The target is a DUF3572 domain-containing protein from Methylobacteriaceae.

Target sequence: MKGKFTGRHTGRGSNDTSHAENVALAAFNRLIAEPERLAGFLAVTGLRPDTIRQAAAQPGFYAAILDHVSSDEELLLAIAGEIGLDPAEIAAARARLSPEATFEP

Starting nanobody binder, numbered sequentially along the chain: QVQLQESGGGLVQAGGSLRLSCAASGSGFLILHMGWYRQAPGKEREQVAGIDFDGGTDYADSVKGRFTISRDNDTVYLQMNSLKPEDTAVYYCAAEVLILSRGLLVVDYWGQGTQVTVSS

Structure prediction before any mutation:
């Protein structure tokens, strides 16, 4: 916590952000806009202030967002409507971000 | 982008109270941490108080018990009681922010500062 406001300049991220990652980011933007939604995401993922910085840098973070959104049908329908996508498009993005979807029983 | 707007500074007698406010505005961001720093003439800038997005707080020893940080959505308050001449400084709001617009980037933002003057 101490000293975090000094001199950290993170350059732009990769210019290769995929369509599926952009869907996840749009959904995340809607999650963080409402306190109850954010609290639900944090409770499911166990993320805290000190770990979210590291987690957000991981490729799996995007999939975790869409897994959470897809686990609750009411949330999925609401977010899909808010970002202008069909729920099927969110499902497709989720599948693309889950590199080993065939691991499911 | 995020903008920080501070208010609440001024002149007060020793033993008095002031309440500082810092409002963060913009879109496509998550505030990870917000806090107050201060800088007196000829001294280094020091952290006064901070608050995380889950409500965890931290205080400098010199203000503990006298200052209280609190948060209401994207606005952070610093209640300063029992003010001393030694508290005279420019107070800066600062925020550590996760920006979503170009991937996930952590960026620091600073306010312009507000003067607090405590007369003896």
């Amino acid at each position: 916590m101490k000293g975090k406001f000094t001199g950290r300049h993170t350059g732009r991220g990769s210019n290769d952000t995929s369509h599926a990652e952009n869907v996840a980011l749009a959904a995340f933007n809607r999650l963080i806009a409402e306190p109850e939604r954010l609290a639900g995401f944090l409770a499911v993922t166990g993320l805290r202030p000190d770990t979210i910085r590291q987690a957000a840098a991981q490729p799996g973070f995007y999939a975790a967002i869409l897994d959470h959104v897809s686990s609750d049908e009411e949330l999925l329908l609401a977010i899909a409507g808010e970002i202008g996508l069909d729920p099927a498009e969110i499902a497709a993005a989720r599948a693309r971000l889950s590199p080993e979807a065939t691991f499911e029983p | 982008q995020v903008q920080l707007q501070e208010s609440g500074g001024g002149l007060v007698q020793a033993g008095g109270s002031l309440r500082l406010s810092c409002a963060a505005s913009g879109s496509g961001f998550l505030i990870l941490h917000m806090g107050w720093y201060r800088q007196a003439p000829g001294k280094e800038r020091e952290q006064v108080a901070g608050i995380d997005f889950d409500g965890g707080t931290d205080y400098a020893d010199s203000v503990k018990g006298r200052f209280t940080i609190s948060r209401d959505n994207d606005t952070v308050y610093l209640q300063m009681n029992s003010l001393k001449p030694e508290d005279t400084a420019v107070y800066y709001c600062a925020a550590e922010v996760l920006i979503l617009s170009r991937g996930l980037l952590v960026v620091d933002y600073w306010g312009q500062g507000t003067q607090v003057t405590v007369s003896s």

Every structure and every verdict on binding here is computed, not measured.

Problem: Is the binder's D52N/D54S variant a gain or a loss for binding?

Solution: A large predicted loss. Both CDR2 aspartates originally rest against target P49, and without them the binder cannot be placed reliably. Their negative charge may matter near target R48 and R53, though the two substitutions cannot be judged separately.

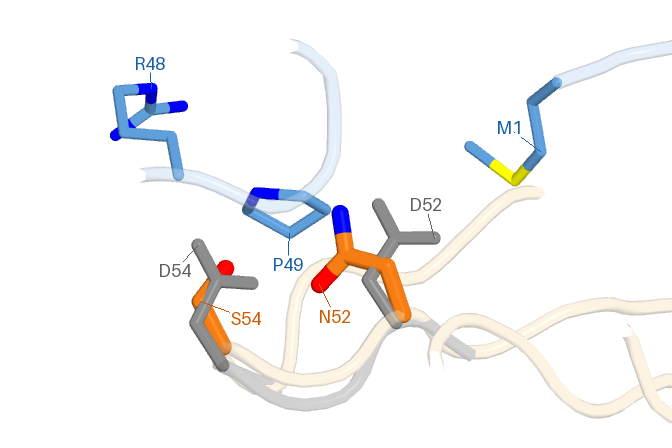
D52N/D54S laid onto the earlier pose near target M1, R48 and P49, with old side chains gray, new ones orange and target residues blue. Here and below, any dashes link polar atoms that lie close in one sampled model; some don't hold up in repeat predictions, and the text doesn't count them.

Problem: Explain what L105N/D108W does to binding.

Solution: It leaves predicted binding about unchanged. Neither CDR3 position holds a lasting contact with the target before or after, which may explain the tolerance, although the binder shifts its pose. The starting sequence remains the best design so far.

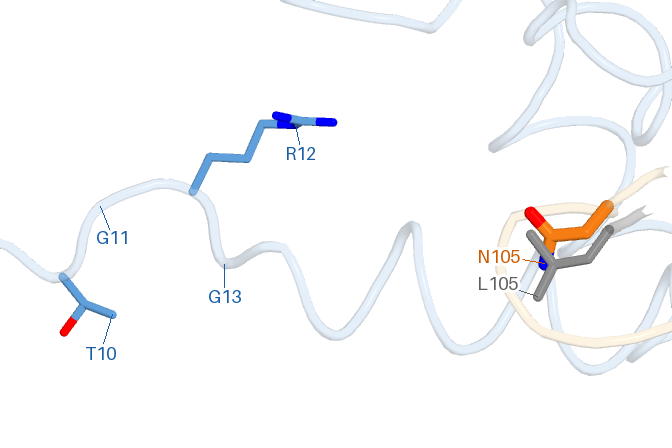
L105N with target T10, G11, R12 and G13.

Problem: Is D52W/G103V bad news for binding?

Solution: Yes, the prediction is worse. Binder D52 lay against target P49, and binder G103 grazed target L25 and Y62; the variant has no dependable placement. Both substitutions add bulk, so crowding at either site is plausible.

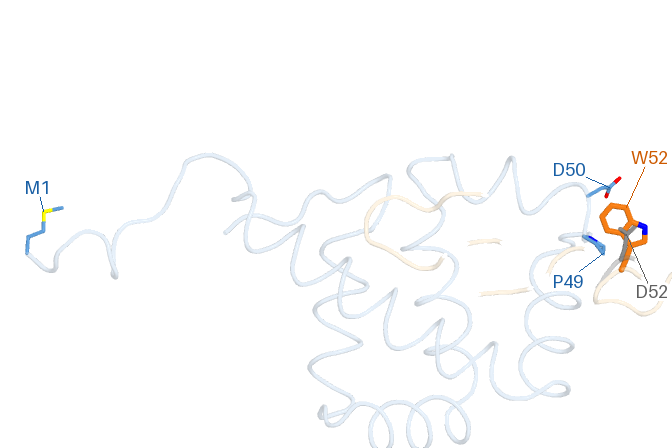
D52W with target M1, P49 and D50.

Problem: Would you call D52E a gain or a loss?

Solution: Seemingly neither; the prediction is a wash. The longer glutamate keeps the contact with target P49 and reaches target R53 to form a salt bridge. That added pairing brings no clear benefit, and the substitution is not kept.

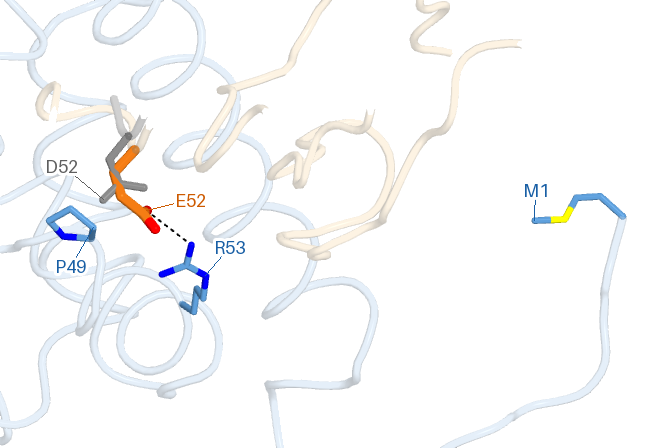
D52E with target M1, P49 and R53.

Problem: What does D54N/D108E do to binding?

Solution: It greatly impairs predicted binding, and the pose becomes uncertain. Binder D54 touched target P49, whereas binder D108 had no stable contact and earlier tolerated tryptophan. Suspicion therefore falls on the charge lost at position 54, though this design does not isolate it.

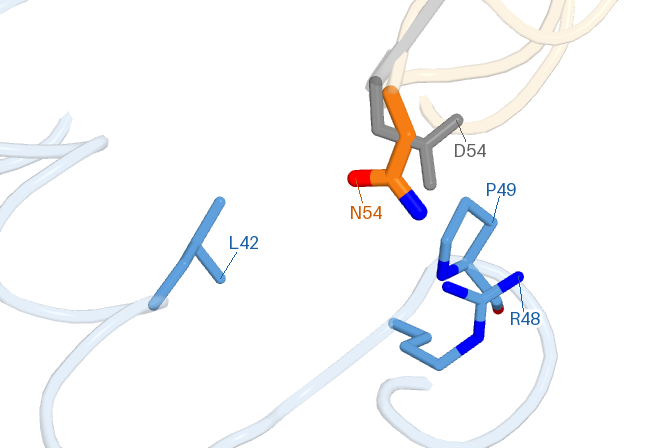
D54N laid onto the earlier pose, with target L42, R48 and P49.

Problem: May I ask whether F29L/G103S is bad news?

Solution: Yes, very bad news for modelled binding. Binder F29 only brushed target I32, as binder G103 did target L25 and Y62, yet no trustworthy pose remains. Such light contacts do not explain the result; either residue might help shape its loop.

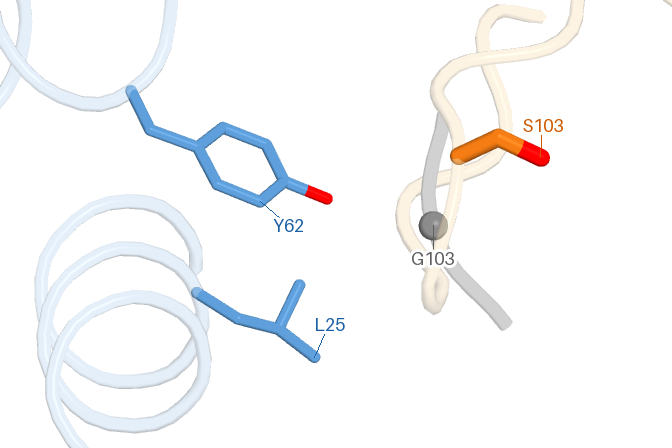
G103S with target L25 and Y62.

Problem: Is F29Y/F53A a gain or a loss, in your view?

Solution: A heavy computed loss, with no settled pose. Binder F53 lay against target L42, R48, P49 and I52, and alanine removes the ring covering that largely nonpolar patch. This seems a likelier cause than adding a hydroxyl to binder F29 beside target I32, but both changed together.

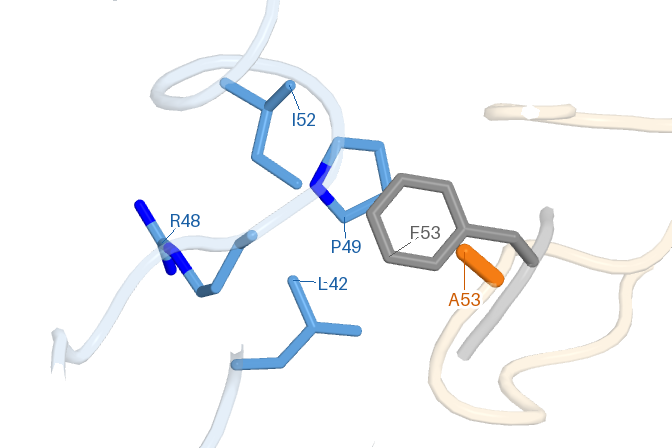
F53A with target L42, R48, P49 and I52.

Problem: Explain how F53H/L104I affects binding.

Solution: It sharply impairs predicted binding and leaves the placement unclear. Histidine offers a smaller, more polar ring to the patch around target L42 and I52. Isoleucine branches closer to the backbone than binder L104, which fitted against target L25, A56, F61 and Y62. Either could spoil the fit.

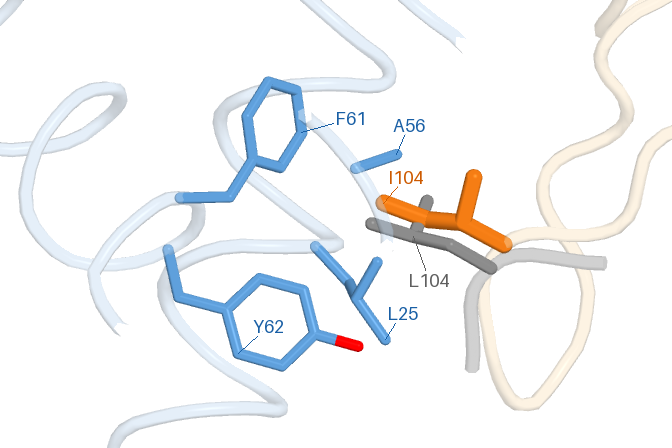
L104I with target L25, A56, F61 and Y62.

Problem: Is L30F/F53Q bad news for the binder?

Solution: Yes, it is expected to bind far worse. Binder L30 touched target L38, and binder F53 covered the patch around target L42; the variant finds no reliable pose. Each design replacing F53 has fared badly, suggesting that its nonpolar ring matters, although each carried a second substitution.

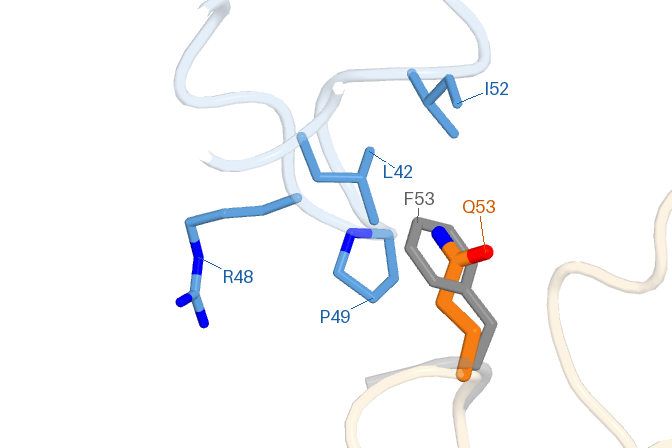
F53Q laid onto the earlier pose, with target L42, R48, P49 and I52.

Problem: Would you tell me whether V97A/L100V is a gain or a loss?

Solution: A large predicted gain. In CDR3, L100 met target F28, N29 and I32, while the shorter valine meets target L25, F28 and N29 and may sit more snugly on that helix. Binder position 97 has no persistent contact in either form but could influence the loop, so neither substitution earns sole credit. Both carry forward in the best design so far.

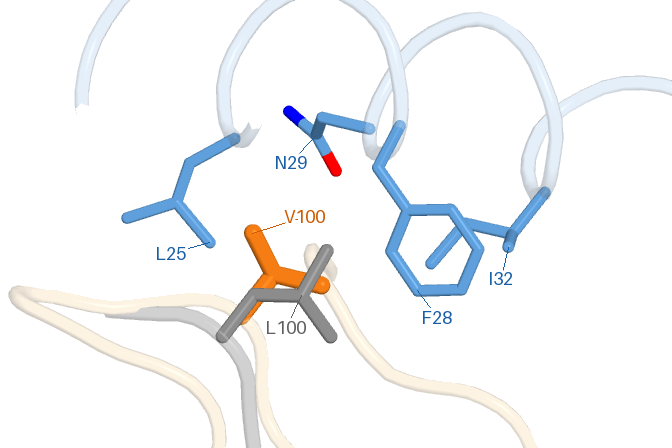
L100V with target L25, F28, N29 and I32.

Problem: Explain what G28I does to binding.

Solution: It strongly impairs modelled binding. In CDR1, G28 only skimmed target N29 and I32, whereas isoleucine presses against target I32 and A33. The added packing does not account for a loss; perhaps the loop needs the small size or backbone freedom of glycine.

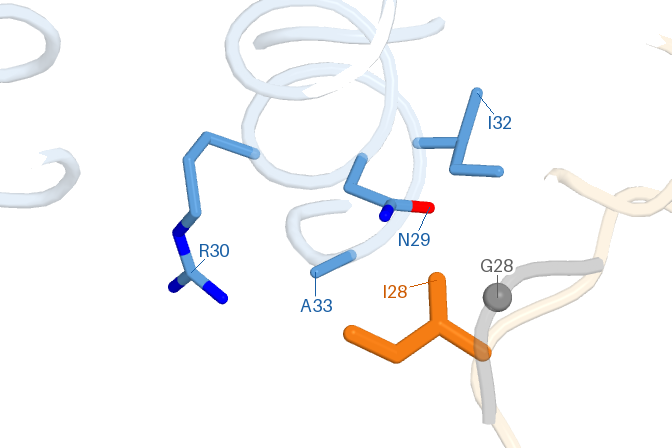
G28I with target N29, R30, I32 and A33.

Problem: Is L30F on its own bad news?

Solution: No, it's good news for predicted binding. In the best design so far, binder L30 touches target I32 and L38. Phenylalanine keeps both and extends to target L42 and I52, probably filling this hydrophobic surface more fully. This also points to F53Q as the trouble in the earlier pair, though the background differed. L30F is kept alongside V97A/L100V.

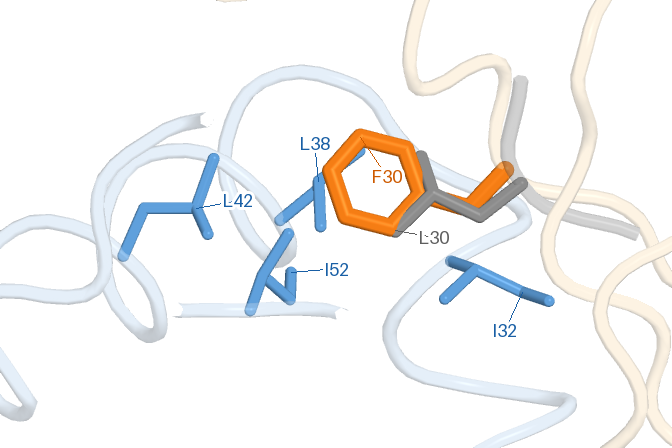
L30F with target I32, L38, L42 and I52.

Problem: Is F30S a gain or a loss for binding?

Solution: A steep predicted loss. Binder F30 spanned target I32, L38, L42 and I52, and with serine there is no credible pose. A small polar side chain presumably cannot cover a surface that suits leucine and suits phenylalanine better.

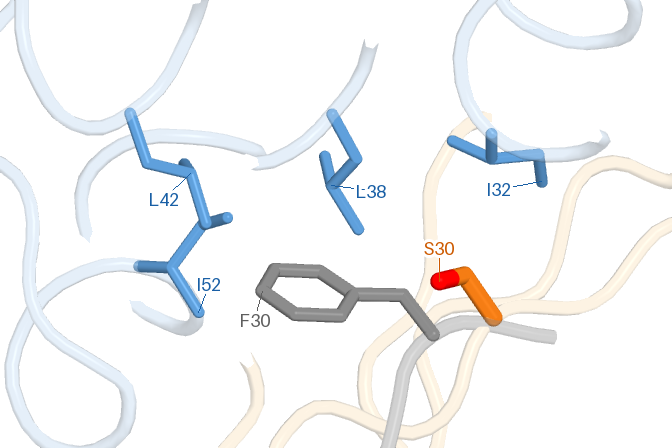
F30S with target I32, L38, L42 and I52.

Problem: What does L104G do to binding?

Solution: It severely impairs computed binding. Binder L104 now nestles against target L25, F28, F61 and Y62, and removing its side chain leaves the pose unresolved. The leucine probably anchors CDR3 in this largely aromatic cluster.

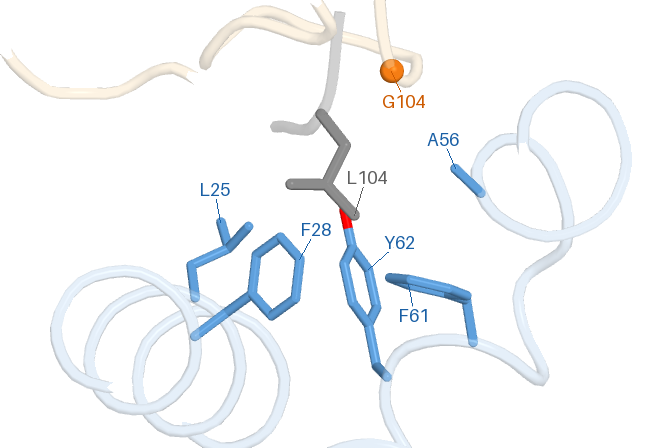
L104G laid onto the earlier pose, with target L25, F28, A56, F61 and Y62.

Problem: May I ask whether G28D/L104P is bad news?

Solution: Yes, predicted binding is far worse. Binder D28 gains a hydrogen bond to target N29, but P104 loses the leucine's hold on the aromatic cluster. Elsewhere, binder L98 picks up target L38, binder V106 meets target R53, and binder D108 forms a salt bridge with that arginine. Meanwhile binder F30 loses target I32 and I52, and binder L32 loses target R53. The new contacts apparently cannot repay the lost packing.

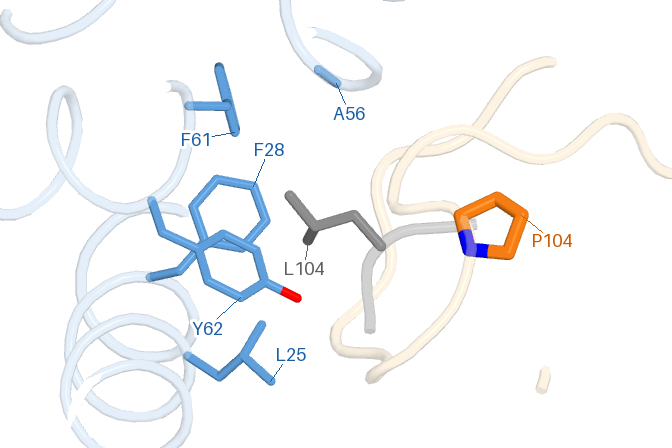
L104P with target L25, F28, A56, F61 and Y62.

Problem: Would you call L32D/E96W a gain or a loss?

Solution: A large predicted loss, without a dependable pose. Binder L32 leaned on target I52 and R53, and binder E96 formed a salt bridge with that same R53. Aspartate brings charge to a nonpolar contact, while tryptophan removes the bridge and adds bulk. Either could be responsible.

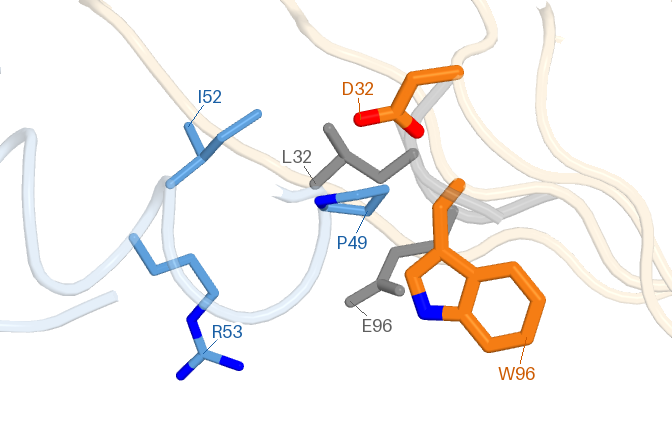
L32D/E96W with target P49, I52 and R53.

The best design overall carries L30F/V97A/L100V and is predicted to bind far better than the start, with a confidently modelled interface.

Its sequence is: QVQLQESGGGLVQAGGSLRLSCAASGSGFFILHMGWYRQAPGKEREQVAGIDFDGGTDYADSVKGRFTISRDNDTVYLQMNSLKPEDTAVYYCAAEALIVSRGLLVVDYWGQGTQVTVSS

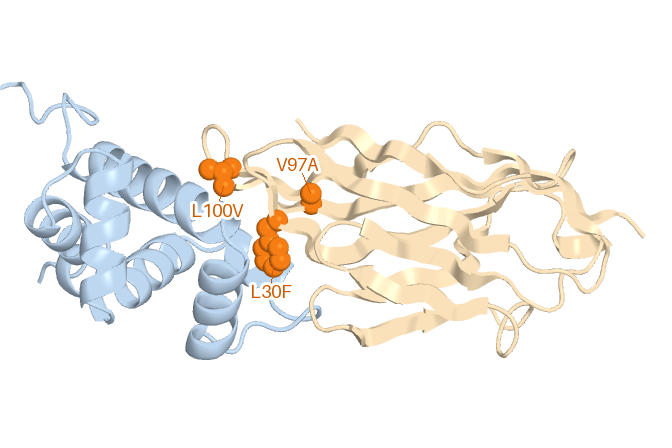
The whole final complex, with the target pale blue, the binder pale orange and side chains that differ from the start as orange spheres.

Against this target, the predictions favor well-fitted hydrophobic side chains on its helices. Binder position 30 does best with phenylalanine, reaching target I32, L38, L42 and I52, while binder F53 covers the adjoining patch around target P49. In CDR3, they favor leucine at 104 against target L25, F28, F61 and Y62, and the compact V100 together with A97. Binder L98, never varied, rests on target F28 and A56.

Around this core, the predictions favor keeping binder L32 and E96 against target R53, and acidic residues at binder positions 52 and 54 beside target P49, though most of that evidence comes from paired substitutions. They argue against small or polar replacements for the hydrophobic anchors and against replacing binder G28 or, less certainly, G103. An extra salt bridge or hydrogen bond is not in itself a sign of better predicted binding.